Client: How does a small helical binder grip a surface that mixes oily side chains with charges and exposed backbone? My target is a bacterial response regulator with a CheY-like receiver domain and a winged-helix DNA-binding domain.

Target sequence: MTRERKPVILLIEDNPGDVRLTCKTLEKRKIEAEVVVVKDGAEAMAYLRQSERQADARLPDIILLDLNLPKKDGREILAEIKQDPQLMVIPVIALTSSKSEDDVVRSYRLQANSYIIKPSSWDEYERVISATLNYWLRIAKLPDR

Starting 65-residue minibinder: SRRERMKEIMMYNIRALREYIREVKASSDSSEAEIKALKNELESNKEQLRRFFGDESEEVKDVLQ

A model of the two together, with the target as the first chain:
Amino acid sequence: MTRERKPVILLIEDNPGDVRLTCKTLEKRKIEAEVVVVKDGAEAMAYLRQSERQADARLPDIILLDLNLPKKDGREILAEIKQDPQLMVIPVIALTSSKSEDDVVRSYRLQANSYIIKPSSWDEYERVISATLNYWLRIAKLPDR
Amino acid sequence: SRRERMKEIMMYNIRALREYIREVKASSDSSEAEIKALKNELESNKEQLRRFFGDESEEVKDVLQ
């Protein structure tokens, strides 16, 4: 018996344009995944902890986290995820518009699994997101949770 | 053990990512941004393996090279 469930991607992003670009990228590249969108850290943590209140709740298979969220620095969300024994195993791909060396180093210190500098062109962004998601969703092994 | 399973998964993923990068580089339609992102990911995953398991075996050391 083989009923495959679609991977679940949690997209933590407050920019509607970037949300649409990510969703269109998945569709164009035929990456079968359910995308759950939240726009800030409070919504993200509420989603990630809903399994404590709902027996059939499912953790995402991968998290796309925009580091440039309003109010709460995305690095604080990353740290909170990686300090939780149940959540730390979920791969986190950090998205940033900064090319500074300090941002790269801080992402490694917070144990992001990958990080993507948002390119200025939509075609380039599409290629980068597609390559990264193809690796994590189709090639990499993910630990059981 | 859970720790041993995590080590094996991390080593597998690093090897698989290296191979994936080779395939992408050989593709005529790949971009430098694509390849750079995957190489950054490879280095991040190697750093995590090194941090948690770096002295444990020759296999781990081989994967880190």

Consultant: It has to cover nonpolar patches without stranding polar groups away from water. Here the binder's first helix lies along target Y135 and the loop around K141, while its second runs from target E124 to Q111. All structures and outcomes here are computed, with no experiment behind them. Each mutant is compared with the parent, the best design so far.

Client: Binder M6, in the first helix, rests against target P143. Is M to Y at position 6 expected to keep, gain or lose binding?

Consultant: Likely to keep it, so the parent stays. The tyrosine lies against target M88 and V89 instead, perhaps trading one nonpolar contact for a comparable one.

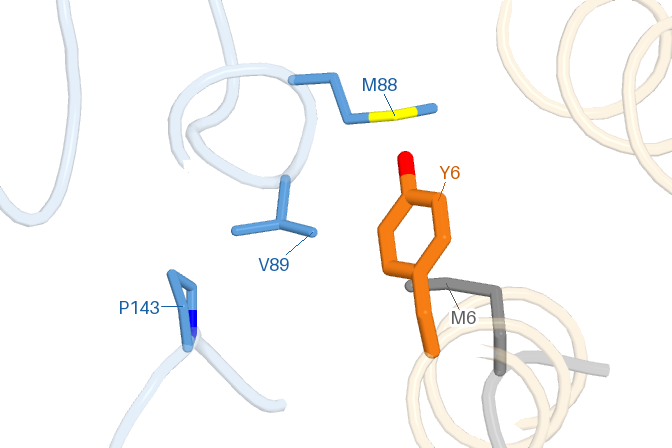
M to Y at position 6, with the old side chain gray, the new one orange, and target M88, V89 and P143 blue. Dashes in these pictures mark polar contacts in a single prediction; the text follows the consensus of the predictions, so the two can differ.

Client: Binder Y20, in the first helix, hydrogen-bonds to target N134 and touches Y135 and I139. Is Y to Q at position 20 favourable or unfavourable?

Consultant: Strongly unfavourable, by prediction. No reliable bound arrangement emerges. Glutamine can form hydrogen bonds, but probably cannot replace the ring's broad nonpolar face.

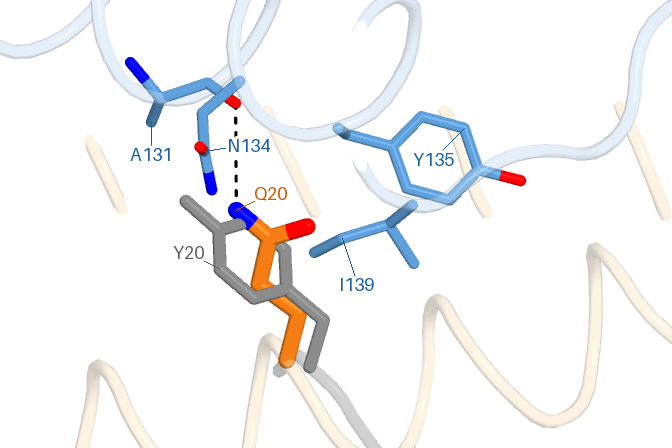
Y to Q at position 20, with target N134, Y135 and I139.

Client: Now combine M to Y at position 6 with N to L at position 40. Binder M6 meets target P143, and N40, in the second helix, grazes target Y115. Improvement or regression?

Consultant: A predicted improvement, and both changes enter the parent. Binder Y6 touches target V89 and P143, while the leucine still only grazes Y115. Tyrosine alone looks neutral, so leucine or the pairing probably matters. The contacts explain little, though leucine generally suits helices better than asparagine.

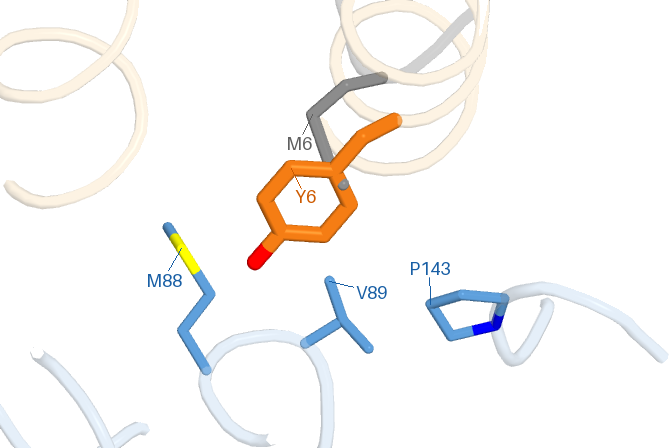
M to Y at position 6 in the double mutant, with target M88, V89 and P143.

Client: In the second helix, binder L38 touches target A131, and binder E41 meets target S114, Y135 and W136, hydrogen-bonding to the last. Your call on L to E at position 38 with E to L at position 41: keep, cut or indifferent?

Consultant: Cut; predicted binding worsens sharply, with no dependable docking. Burying a charge against target A131 or losing the bond to W136 could be responsible, but this mutant cannot separate them.

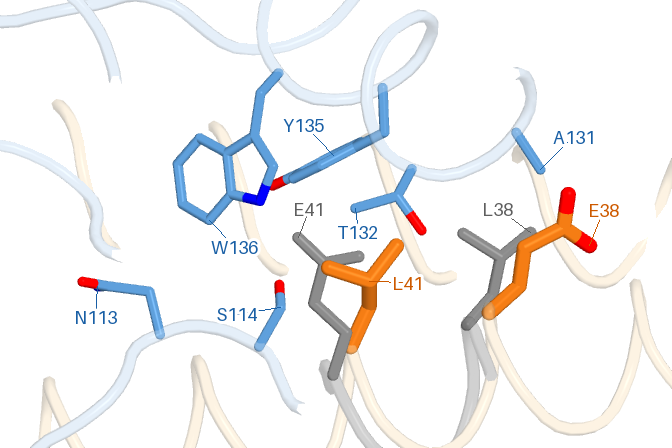
L to E at position 38 and E to L at position 41, with target S114, A131, Y135 and W136.

Client: Binder Q48, in the second helix, hydrogen-bonds to target N113 and the backbone of Q111 and A112. Does Q to L at position 48 impair binding?

Consultant: No, it improves predicted binding and is carried forward. Leucine nestles against target Q111 and N113. Elsewhere, binder Y6 and Y20 gain hydrogen bonds to the target backbone at M88 and A131 respectively, and binder L40 settles onto target Y115. Glutamine's bonds may barely repay the cost of shedding water, and leucine may seat the whole binder better.

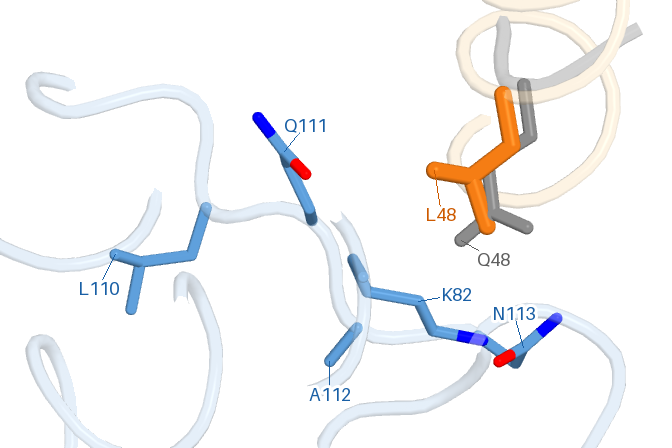
Q to L at position 48, with target Q111, A112 and N113.

Client: Binder N13, in the first helix, touches target A140 and hydrogen-bonds with Y135 and the backbone of K141. Would skipping N to D at position 13 mean missing a better binder?

Consultant: No, drop it; modelled binding declines. Aspartate retains those contacts, and binder K36 even gains a salt bridge to target E101. The likely cost is a partly buried charge beside the target's backbone.

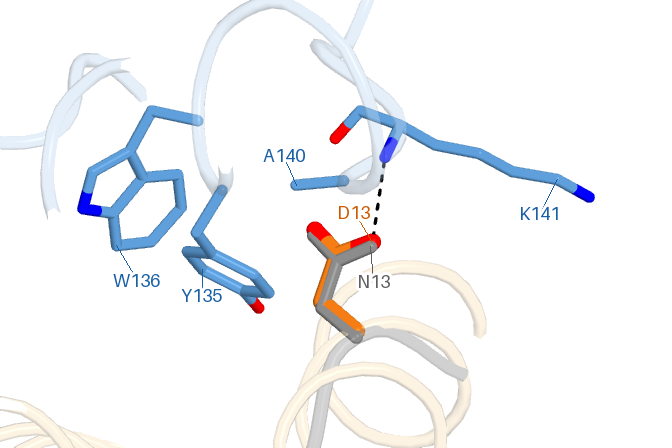
N to D at position 13, with target Y135, A140 and K141.

Client: Binder Y20 now hydrogen-bonds to target N134 and the A131 backbone while covering Y135 and I139. Should Y to A at position 20 keep, gain or lose binding?

Consultant: Likely to lose a great deal, with no trustworthy placement on the target. As with glutamine, the missing ring seems the simplest explanation.

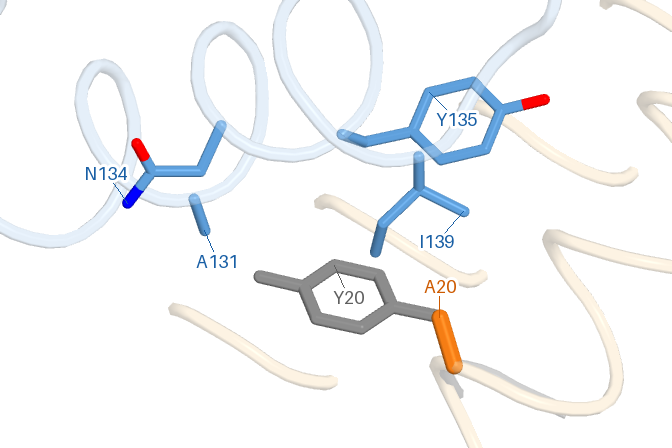
Y to A at position 20, with target A131, N134, Y135 and I139.

Client: Binder L17, in the first helix, leans on target Y135. Is L to K at position 17 favourable or unfavourable?

Consultant: Predicted to be very unfavourable. Lysine still reaches target Y135, but binder Y6, E41 and N45 lose contacts with target P143, Y135 and N113 respectively. A charge in this nonpolar spot probably unsettles both helices.

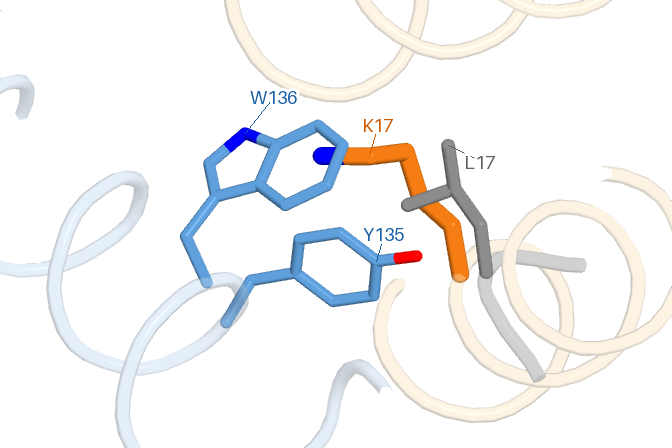
L to K at position 17, with target Y135 and W136.

Client: Binder F52, in the second helix, sits against target M88. Is F to W at position 52 an improvement or a regression?

Consultant: Neither; it is predicted to perform on par, so phenylalanine stays. Tryptophan keeps target M88, reaches K82 and hydrogen-bonds to Q111. Extra contacts need not bring a net benefit.

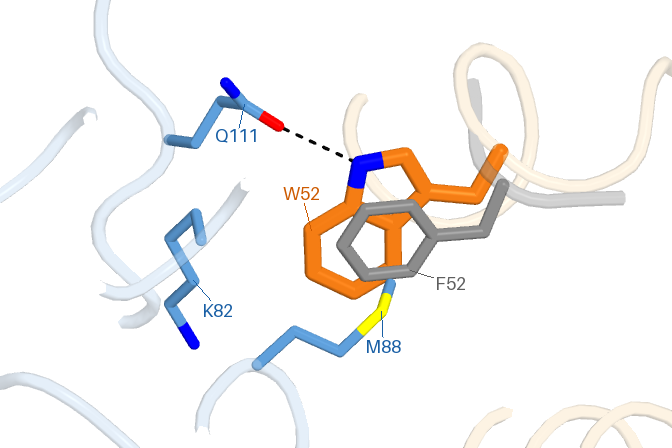
F to W at position 52, with target K82, M88 and Q111.

Client: Binder Y6 hydrogen-bonds to the backbone of target M88 and touches V89 and P143. Keep, cut or indifferent on Y to M at position 6?

Consultant: Cut; computed binding worsens. Methionine touches target M88 and V89 but gives up the hydrogen bond and P143, and binder Y20 loses its bond to target A131. Since tyrosine looks neutral in the starting design, its value probably depends on the seating that later changes allow.

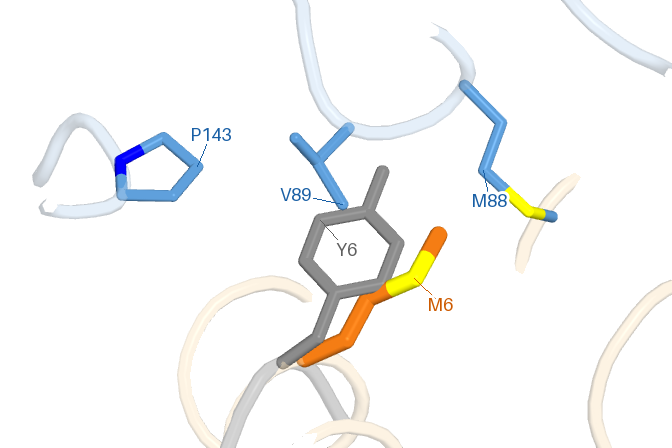
Y to M at position 6, with target M88, V89 and P143.

Client: Binder Y12, in the first helix, lies along target K141. Does Y to F at position 12 impair binding?

Consultant: No; predicted binding is intact, and the parent stands. Phenylalanine makes the same contact, suggesting that the hydroxyl adds little.

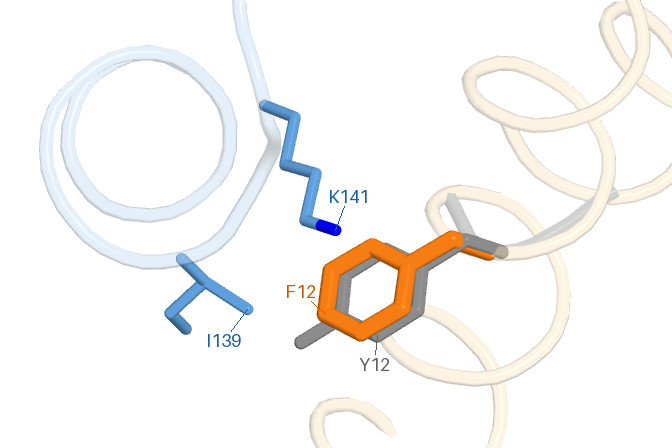
Y to F at position 12, with target I139 and K141.

Client: Binder E41 meets target S114 and Y135 and hydrogen-bonds to W136. Would skipping E to T at position 41 mean missing a better binder?

Consultant: Yes; it is expected to bind better and joins the parent. Threonine touches all three and hydrogen-bonds to target S114 instead, although binder Y20 loses its bond to target A131. A small, neutral polar group probably costs less to bury beside these rings than glutamate does.

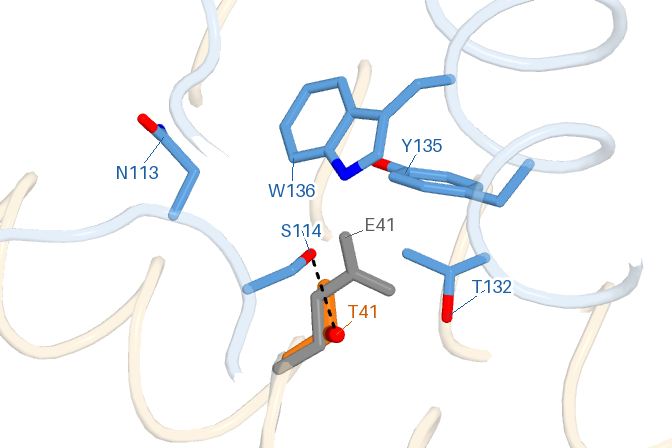
E to T at position 41, with target S114, Y135 and W136.

Client: Binder R51, in the second helix, rests on target Q111. Is R to H at position 51 expected to keep, gain or lose binding?

Consultant: Likely to keep it, and arginine remains. Histidine hydrogen-bonds to target Q111, apparently an even exchange.

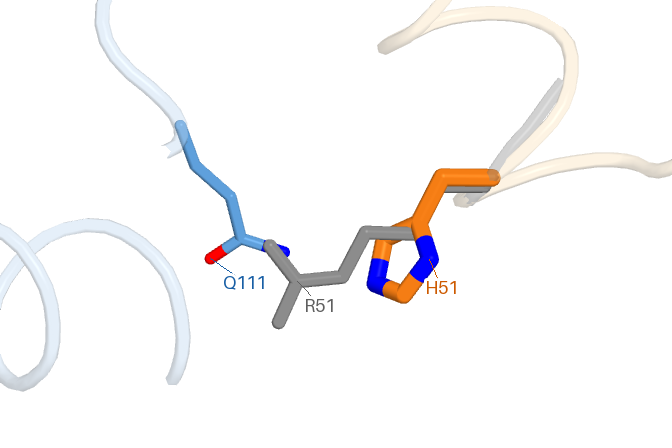
R to H at position 51, with target Q111.

Client: Binder K36, in the second helix, just brushes target E101. Is K to Y at position 36 favourable or unfavourable?

Consultant: Neither; the prediction looks neutral, so lysine stays. Tyrosine only skims target I117, which suggests a peripheral position.

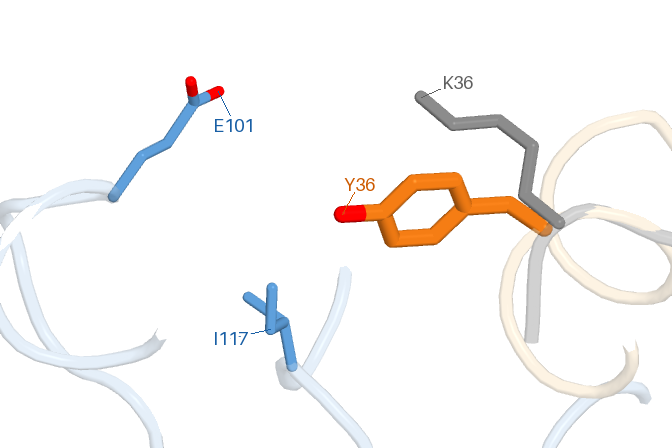
K to Y at position 36, with target E101 and I117.

Client: Binder I14, in the first helix, hardly reaches target Y135. Is I to V at position 14 an improvement or a regression?

Consultant: Neither; it is modelled on par and is not adopted. Valine is similarly remote, probably making the trim cheap, though binder Y6 slips off target P143.

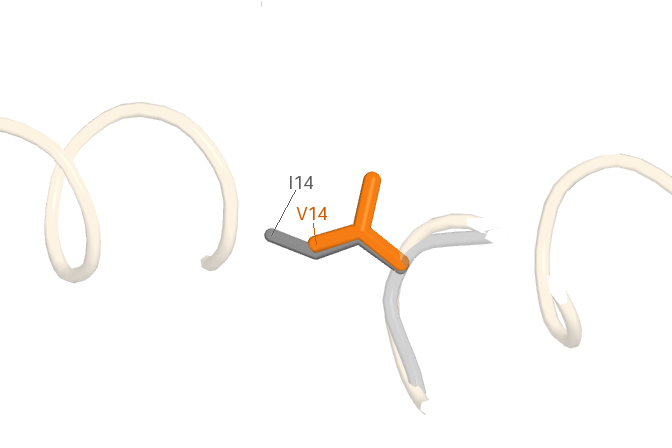
I to V at position 14, with no target residue near enough to draw.

Client: Binder F52 still contacts target M88. Keep, cut or indifferent on F to M at position 52?

Consultant: Indifferent; expected binding is flat, and the parent holds. Methionine also covers target M88. Binder K36 gains a salt bridge to target E101, while binder Y6 loses its backbone partner at target M88. Various large nonpolar side chains seem adequate here.

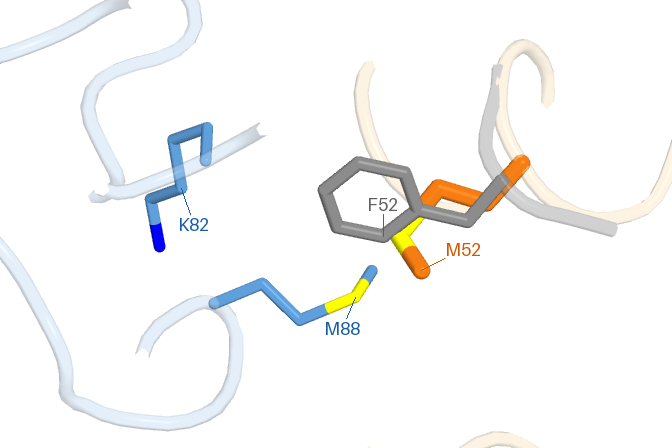
F to M at position 52, with target K82 and M88.

Client: Binder S44, in the second helix, sits against target Y115. Does S to W at position 44 impair binding?

Consultant: Yes, predicted binding is impaired. Tryptophan spreads over target N113, S114 and Y115, but binder T41 loses target Y135 and binder Y6 loses its bond to target M88. The bulk may wedge the partners apart.

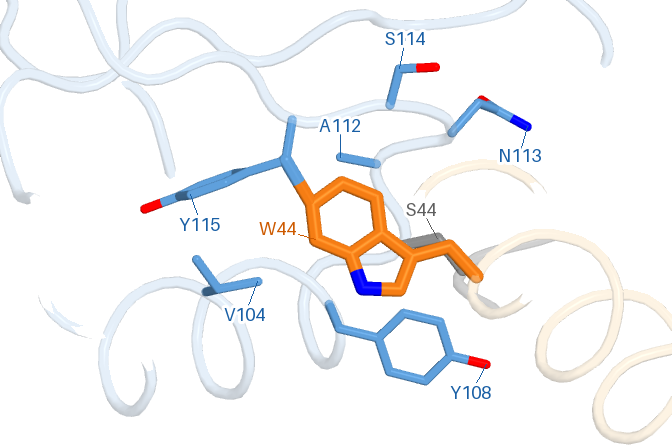
S to W at position 44, with target N113, S114 and Y115.

Client: Which design comes out best?

Consultant: The one carrying M to Y at position 6, N to L at position 40, E to T at position 41 and Q to L at position 48. Its interface is confidently modelled, and its predicted binding is far better than the starting design's.

Final sequence: SRRERYKEIMMYNIRALREYIREVKASSDSSEAEIKALKLTLESNKELLRRFFGDESEEVKDVLQ

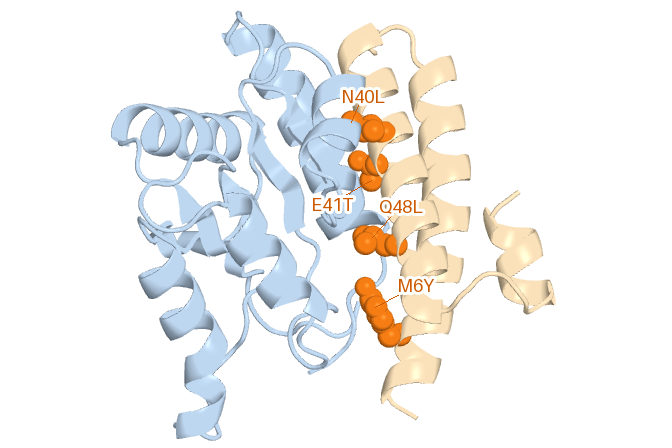
The final complex, with the target pale blue, the binder pale orange and side chains that differ from the start as orange spheres.

Client: So what does this target want from a binder?

Consultant: The predictions favour uncharged side chains around target Y135 and W136: an aromatic ring at binder position 20, leucine at 17, a neutral amide at 13 and a small hydrogen-bonding residue at 41. Around that centre, they favour leucine at 48 against target Q111 and N113, and tyrosine at 6 reaching the target's M88 loop. Leucines at 38 and 40 fit too, though neither is isolated by a single change. Binder positions 12, 14, 36, 51 and 52 tolerate the substitutions tried.

They argue against removing the ring at 20, putting aspartate at 13 or lysine at 17, pairing glutamate at 38 with leucine at 41, and crowding position 44 with a bulky side chain.